Designing an antibody Fv against a bacterial SCP2 domain

The target was an SCP2 domain-containing protein from Gammaproteobacteria: MKMTLLLIALGLKLQANALLDQSFRKKIRHINRIVVIKTADGKHSYSYLFRNNMIFCHPGSNKHATVELIWADPEKALQVMLSNEQLDTFSAMGKGELVIKGNFQDALWFTDIAT

The starting Fv, with heavy (HC) and light (LC) chains each numbered sequentially: VH: QVQLVQSGAEVKKPGSSVKVSCKASGGSIRNEMISWVRQAPGQGLEWMGWILALADLTNYAQKFQGRVIITADESSNTAYMELNSLKSEDTAVYYCAKYDLGVYEGDYYTLILLADIWGQGTMVTVSS VL: DIVLTQTPLSLPVSLGDQASISCRSSQSLSDSLGNNNLHWYLQKPGQSPKLLIYKVSNRFSGVPDRFSGSGSGTDFTLKISRVEAEDLGVYFCSQPGPGLAYTFGAGTKLELK

Here is the predicted structure of the unmutated complex.
Amino acid sequence: MKMTLLLIALGLKLQANALLDQSFRKKIRHINRIVVIKTADGKHSYSYLFRNNMIFCHPGSNKHATVELIWADPEKALQVMLSNEQLDTFSAMGKGELVIKGNFQDALWFTDIAT
Amino acid sequence: QVQLVQSGAEVKKPGSSVKVSCKASGGSIRNEMISWVRQAPGQGLEWMGWILALADLTNYAQKFQGRVIITADESSNTAYMELNSLKSEDTAVYYCAKYDLGVYEGDYYTLILLADIWGQGTMVTVSS
Amino acid sequence: DIVLTQTPLSLPVSLGDQASISCRSSQSLSDSLGNNNLHWYLQKPGQSPKLLIYKVSNRFSGVPDRFSGSGSGTDFTLKISRVEAEDLGVYFCSQPGPGLAYTFGAGTKLELK
Repeated sequence: MKMTLLLIALGLKLQANALLDQSFRKKIRHINRIVVIKTADGKHSYSYLFRNNMIFCHPGSNKHATVELIWADPEKALQVMLSNEQLDTFSAMGKGELVIKGNFQDALWFTDIAT
Repeated sequence: QVQLVQSGAEVKKPGSSVKVSCKASGGSIRNEMISWVRQAPGQGLEWMGWILALADLTNYAQKFQGRVIITADESSNTAYMELNSLKSEDTAVYYCAKYDLGVYEGDYYTLILLADIWGQGTMVTVSS
Repeated sequence: DIVLTQTPLSLPVSLGDQASISCRSSQSLSDSLGNNNLHWYLQKPGQSPKLLIYKVSNRFSGVPDRFSGSGSGTDFTLKISRVEAEDLGVYFCSQPGPGLAYTFGAGTKLELK
């Protein structure tokens, strides 16, 4: 429940930045990527689509995702994502709390723009 | 294969600063995690910090926080470590190392963070 | 911070001996996936450190099979089945830390009696 709200709120934040923040628009310019964030238990998933300098979001996974960010524990995901620190995200990967499936460069890019 | 070549030995006075360079060849430092590790004479290895230029991200050991600055210059393909307020205890060989950030196991990327390529080392002597 | 304690600090051997080096961590090194990220390096005199073993038991490319690693959680061991002259030097265990803040053991000097 809290995890689902966080994923929706992240989508809204990214969309607002695409509208309102010139620096952010430069980071997403000409990007065509689909990022999924989900939990390993399968209870939470959300997709972020980057196309035509815009961001679209939908609940659930997307088979065309270039990368999936898979959290072992929704509570830990909340803690790390709410910290808004890229180093905390990398630390979570080092601990196995966050697992990356797919293109790691896309994961690095996404964590940069989402922070 | 990436190779790392460091700047030459330096002799410094207490209170001064040193900036050691680490030039990469055979690959771009932008895509590498470059770490700095030092070794005082007859002592073990001590991690100082790393930079990942692709993510514009640095991390420093607590002991060196506030005294060390690690940077990368992509145009010269060179990483730098600057240590300020030198003391005699800072006399050491300073290494840069390229860390293998991770590997794929199937479609999954796993961080392993091991140093597979090391520079030759730079001796920094701090004496009055 | 995670502290790695190596024993012994000095290990005198004769060529052909079996050698065993211990590394104990102050906290479990098992991550959420059950992996233990504990690595072993050898530093020969006058050289930079070189990777021997990664993730407890995996030999790095070119490392002879007389080197083996084992352990889990807090206790790890490096063994050399028959010491050769090229094996002399200082052995370090290392872990990359869950926060990507590396630590090294103090080292074990493998030297001739």

All structures and binding effects here were computed, not measured.

1. The predicted effect of HC L57->I/Y104->L on binding was detrimental. In CDR-H2, isoleucine kept leucine's contact with target F90 and added Q86 and L87. In CDR-H3, however, leucine could not replace the tyrosine's hydrogen bonds to the target backbone at G102 and F104. Backbone bonds from HC D107 and LC S32 also disappeared, and these losses probably outweighed the added packing.

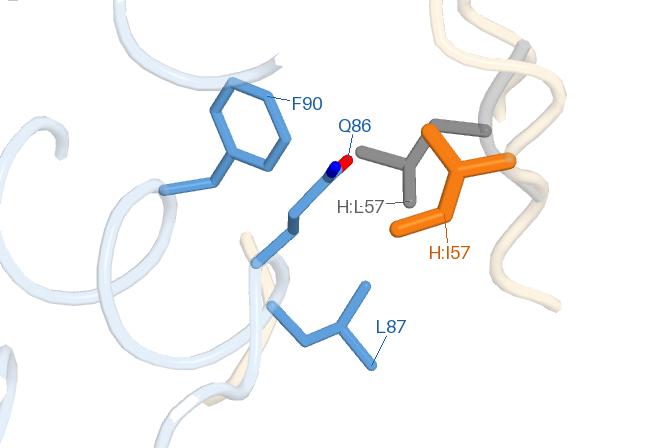
HC L57->I beside target Q86, L87 and F90, with the old side chain gray, the new one orange and target residues blue. These views use one predicted model apiece and draw its polar contacts as dashes; the text goes by what most predictions agree on, which may be fewer bonds.

2. According to the structural model, HC L111->R/LC P98->M greatly decreased binding. The CDR-H3 leucine had rested against target M93 and F104, and the CDR-L3 proline against target K95. The mutant could not be placed reliably, so its contacts were unknown. Putting a charge against a hydrophobic patch was a plausible cause, though neither mutation was tested alone.

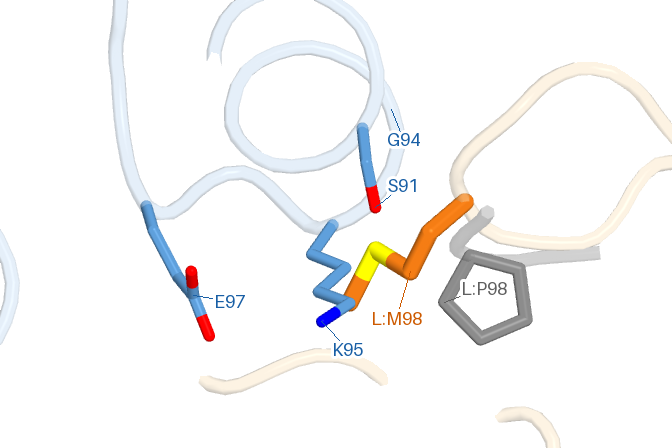
LC P98->M laid onto the baseline pose, with target S91, G94, K95 and E97.

3. Once HC Y104->R/Y108->Q was introduced, the Fv became a much weaker predicted binder. HC Y104 had hydrogen-bonded to the target backbone, while HC Y108 had lain against V99 and K101 on a target strand. No dependable pose emerged, but removing both rings may have left CDR-H3 poorly supported.

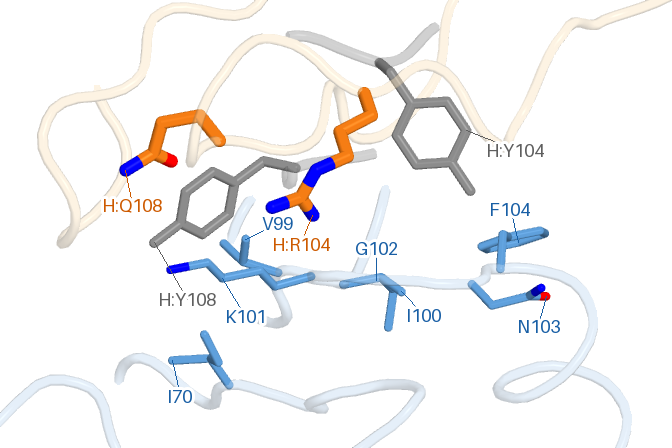
HC Y104->R/Y108->Q with target I70 and V99 through F104.

4. The modelled effect of HC Y104->I/Y109->I was strongly detrimental. HC Y109 had paired its backbone with target I100 and packed against target I100 and F104. Isoleucine offered neither that broad ring nor the hydrogen-bonding group of HC Y104. With the mutant's pose uncertain and both residues changed together, the cause could not be narrowed further.

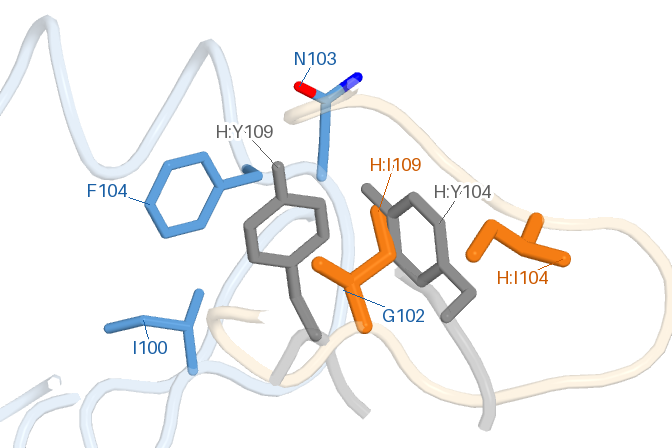
HC Y104->I/Y109->I with target I100, G102, N103 and F104.

5. In the structural model, HC D107->Y decreased binding. Like the aspartate, the new CDR-H3 tyrosine touched target K101 and formed a backbone hydrogen bond with G102. Elsewhere, HC W50 gained contact with target F90, and HC L54 lost target L108. The local contacts did not explain the decline, although losing a negative charge beside a lysine may have contributed.

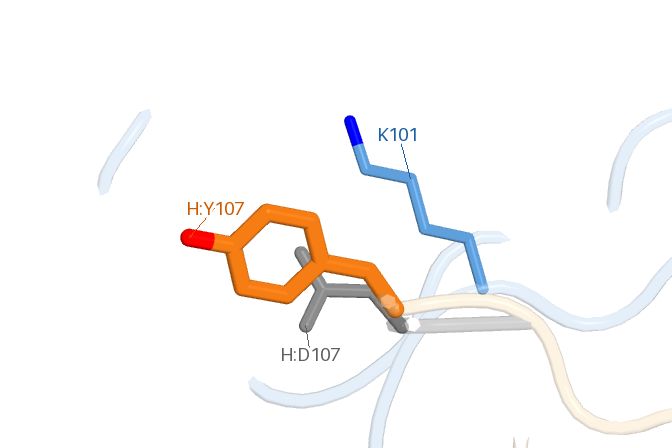
HC D107->Y beside target K101.

6. With HC Y108->K in place, the Fv was predicted to be a far weaker binder. Lysine still lay against target V99 and K101, so the contacts alone gave no explanation. A flexible, positively charged side chain probably suited this surface less than a flat ring, especially beside the target's own lysine.

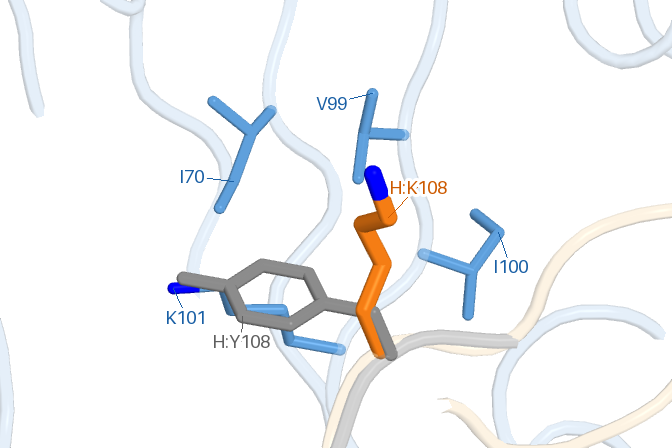
HC Y108->K with target I70, V99, I100 and K101.

7. The computed effect of HC Y108->D on binding was detrimental. Aspartate formed a salt bridge with target K101 but gave up the ring's packing against V99 and K101. The pose shifted, and HC Y104 lost its hydrogen bonds to the target backbone. The decline was smaller than with lysine, suggesting that a complementary charge was better tolerated but could not replace the ring.

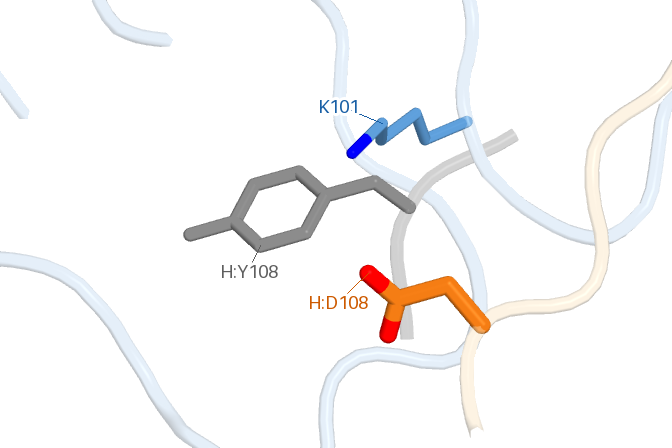
HC Y108->D beside target K101, with the baseline laid onto the mutant's pose.

8. According to the model, LC L33->N increased binding, and this mutant became the baseline. The CDR-L1 leucine had packed against target G96 and V99, whereas asparagine only grazed them. Reduced contact did not readily explain a gain. A smaller polar residue may simply have sat more comfortably beside this target loop.

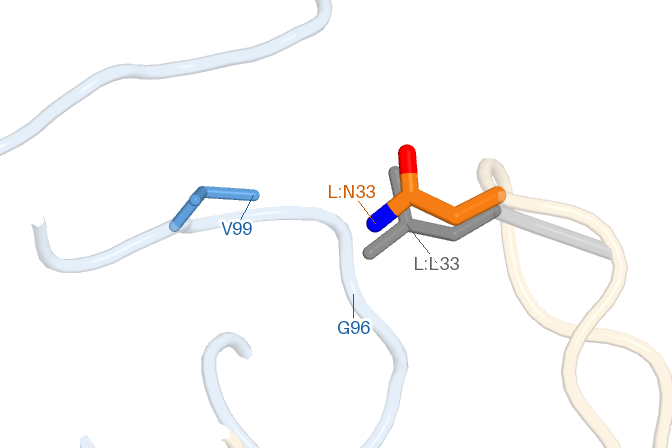
LC L33->N with target G96 and V99.

9. Once HC A55->L/LC D31->N was introduced, the Fv became a tighter predicted binder, and both mutations were kept. The CDR-H2 alanine had scarcely reached target Q86, while leucine packed against Q86, F90 and D112 on the target's helices. In CDR-L1, asparagine retained the contact with target K95 and added a hydrogen bond to the G94 backbone, which its amide could donate and a charged aspartate could not. Either mutation, or both, may have driven the gain, which came despite HC L111 losing contact with target F104.

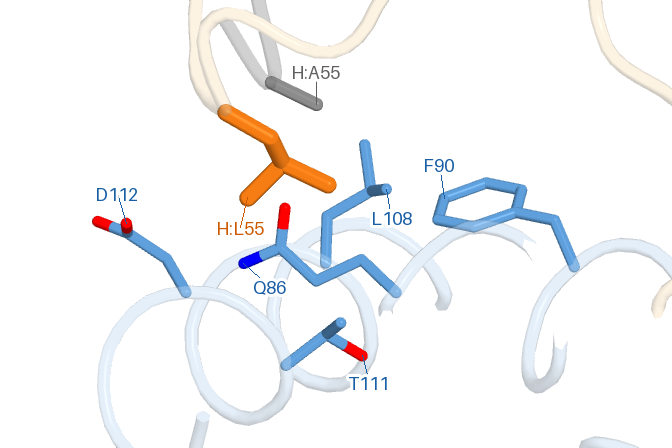
HC A55->L with target Q86, F90, L108, T111 and D112.

10. The predicted effect of HC Y109->F/LC S32->L was favorable, and the pair joined the baseline. Phenylalanine preserved the backbone bond to target I100 and the packing against I100 and F104, suggesting that the tyrosine hydroxyl was dispensable. LC L32 kept its backbone bond to target K95 but traded serine's side-chain hydrogen bonds for packing against G96 and E97. That broader contact may have helped, though the two mutations were not separated.

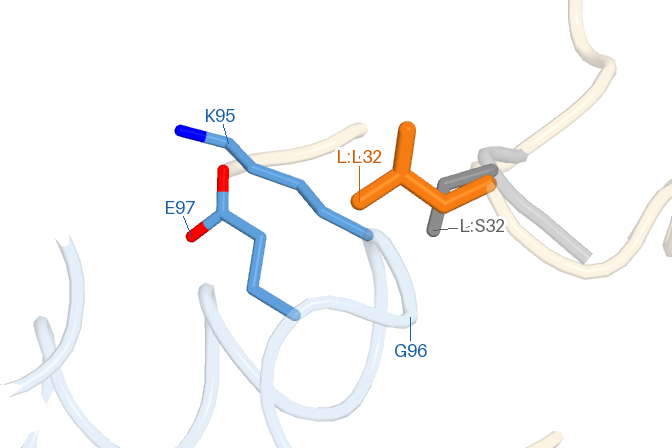
LC S32->L with target K95, G96 and E97.

11. According to the structural model, HC Y108->Q/LC L100->K decreased binding. Glutamine maintained contact with target V99 but lost K101. In CDR-L3, lysine gave up leucine's contact with target F90 and put a positive charge near target K95. LC P98 also exchanged its contacts with target S91 and K95 for F90. Lost packing and charge repulsion were both plausible costs.

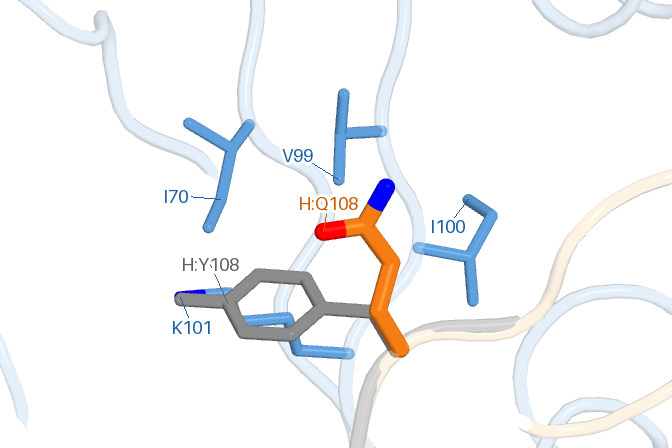
HC Y108->Q with target I70, V99, I100 and K101.

12. After HC L57->A, the Fv was a weaker binder in the model. In this baseline, the leucine had covered target Q86, L87 and F90, while alanine made no lasting contact. Its methyl group was probably too short to reach the helix.

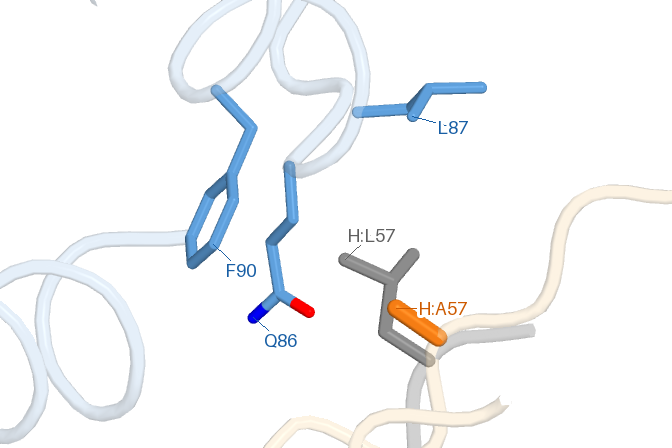
HC L57->A with target Q86, L87 and F90.

13. The computed effect of HC Y104->N was detrimental. Asparagine still hydrogen-bonded to the backbone of target G102, but no longer to that of target F104. As the only mutant to change this position alone, it suggested that polarity was not enough and that tyrosine's reach and shape mattered too.

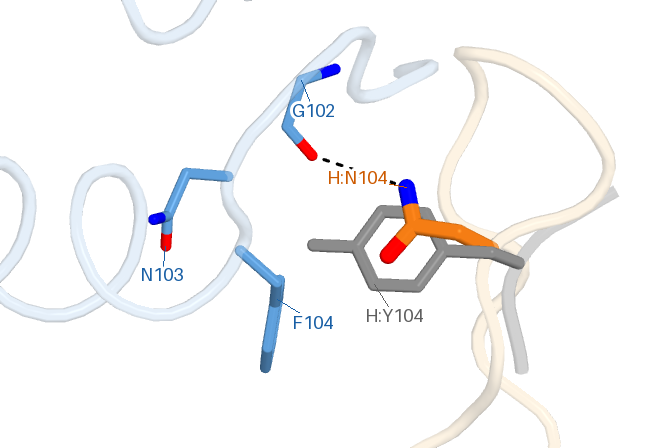
HC Y104->N with target G102, N103 and F104.

14. In the model, HC N31->D/LC P98->L left binding about the same, and the baseline was retained. The CDR-H1 aspartate lost the asparagine's hydrogen bond and packing with target Q105. LC L98, like the proline, touched target K95 and bonded to S91 through its backbone. Both positions appeared tolerant, unless opposing effects had cancelled out.

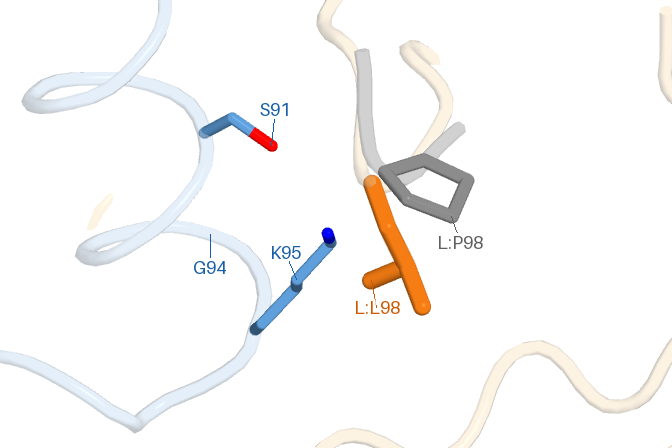
LC P98->L with target S91, G94 and K95.

15. Once HC L54->I was introduced, the Fv was predicted to be neither appreciably tighter nor weaker, and the mutation was not kept. The CDR-H2 leucine had packed against target L108, whereas isoleucine only brushed L108 and D112. HC L57 also lost contact with target F90. This part of the interface apparently tolerated some loosening.

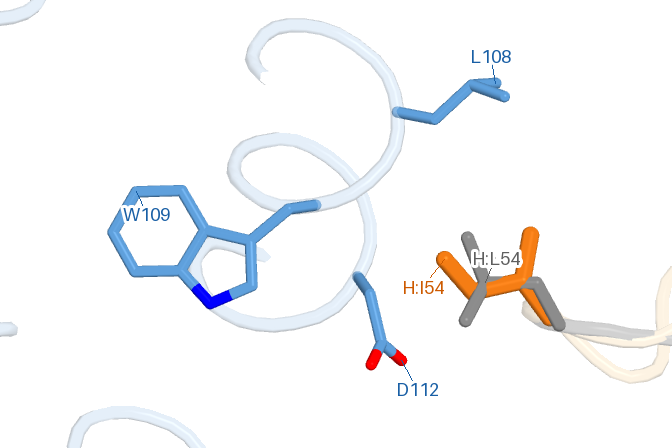
HC L54->I with target L108, W109 and D112.

The best design was mutant 10, which carried HC A55->L/Y109->F and LC D31->N/S32->L/L33->N. It had a confidently modelled interface and was predicted to bind far better than the starting Fv.

Its sequence was: VH: QVQLVQSGAEVKKPGSSVKVSCKASGGSIRNEMISWVRQAPGQGLEWMGWILALLDLTNYAQKFQGRVIITADESSNTAYMELNSLKSEDTAVYYCAKYDLGVYEGDYFTLILLADIWGQGTMVTVSS VL: DIVLTQTPLSLPVSLGDQASISCRSSQSLSNLNGNNNLHWYLQKPGQSPKLLIYKVSNRFSGVPDRFSGSGSGTDFTLKISRVEAEDLGVYFCSQPGPGLAYTFGAGTKLELK

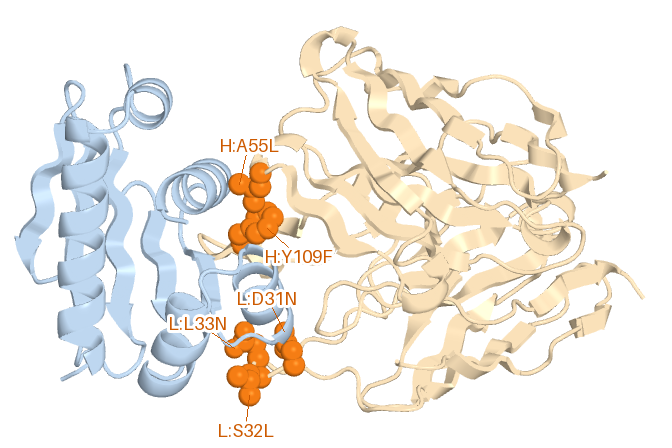
The final complex, with the target pale blue, the binder pale orange and side chains that differ from the start shown as orange spheres.

Against this target, the predictions favored an aromatic CDR-H3 along the stretch from target V99 to F104, secured by backbone hydrogen bonds from HC D107 and F109. They preferred tyrosine at HC 104 to reach the target backbone, tyrosine at HC 108 to cover target V99 and K101, and aspartate over tyrosine at HC 107. At HC 109, a ring without a hydroxyl appeared sufficient.

Around target Q86, L87 and F90, the favored design placed sizeable hydrophobic side chains: HC W50, L52, L55 and L57, together with LC L100. Beside target G94 through E97, it used a mixed CDR-L1, with a hydrogen-bond donor at LC 31, leucine at LC 32 and a small polar residue at LC 33. Of the mutations kept, only LC L33->N was tested alone.

The predictions argued against replacing HC Y104 or Y108, even to gain a salt bridge, and against trimming HC L57 to alanine. They also disfavored new positive charges near target K101 and, on the less direct evidence of paired mutations, near target K95 or the hydrophobic patch at M93 and F104.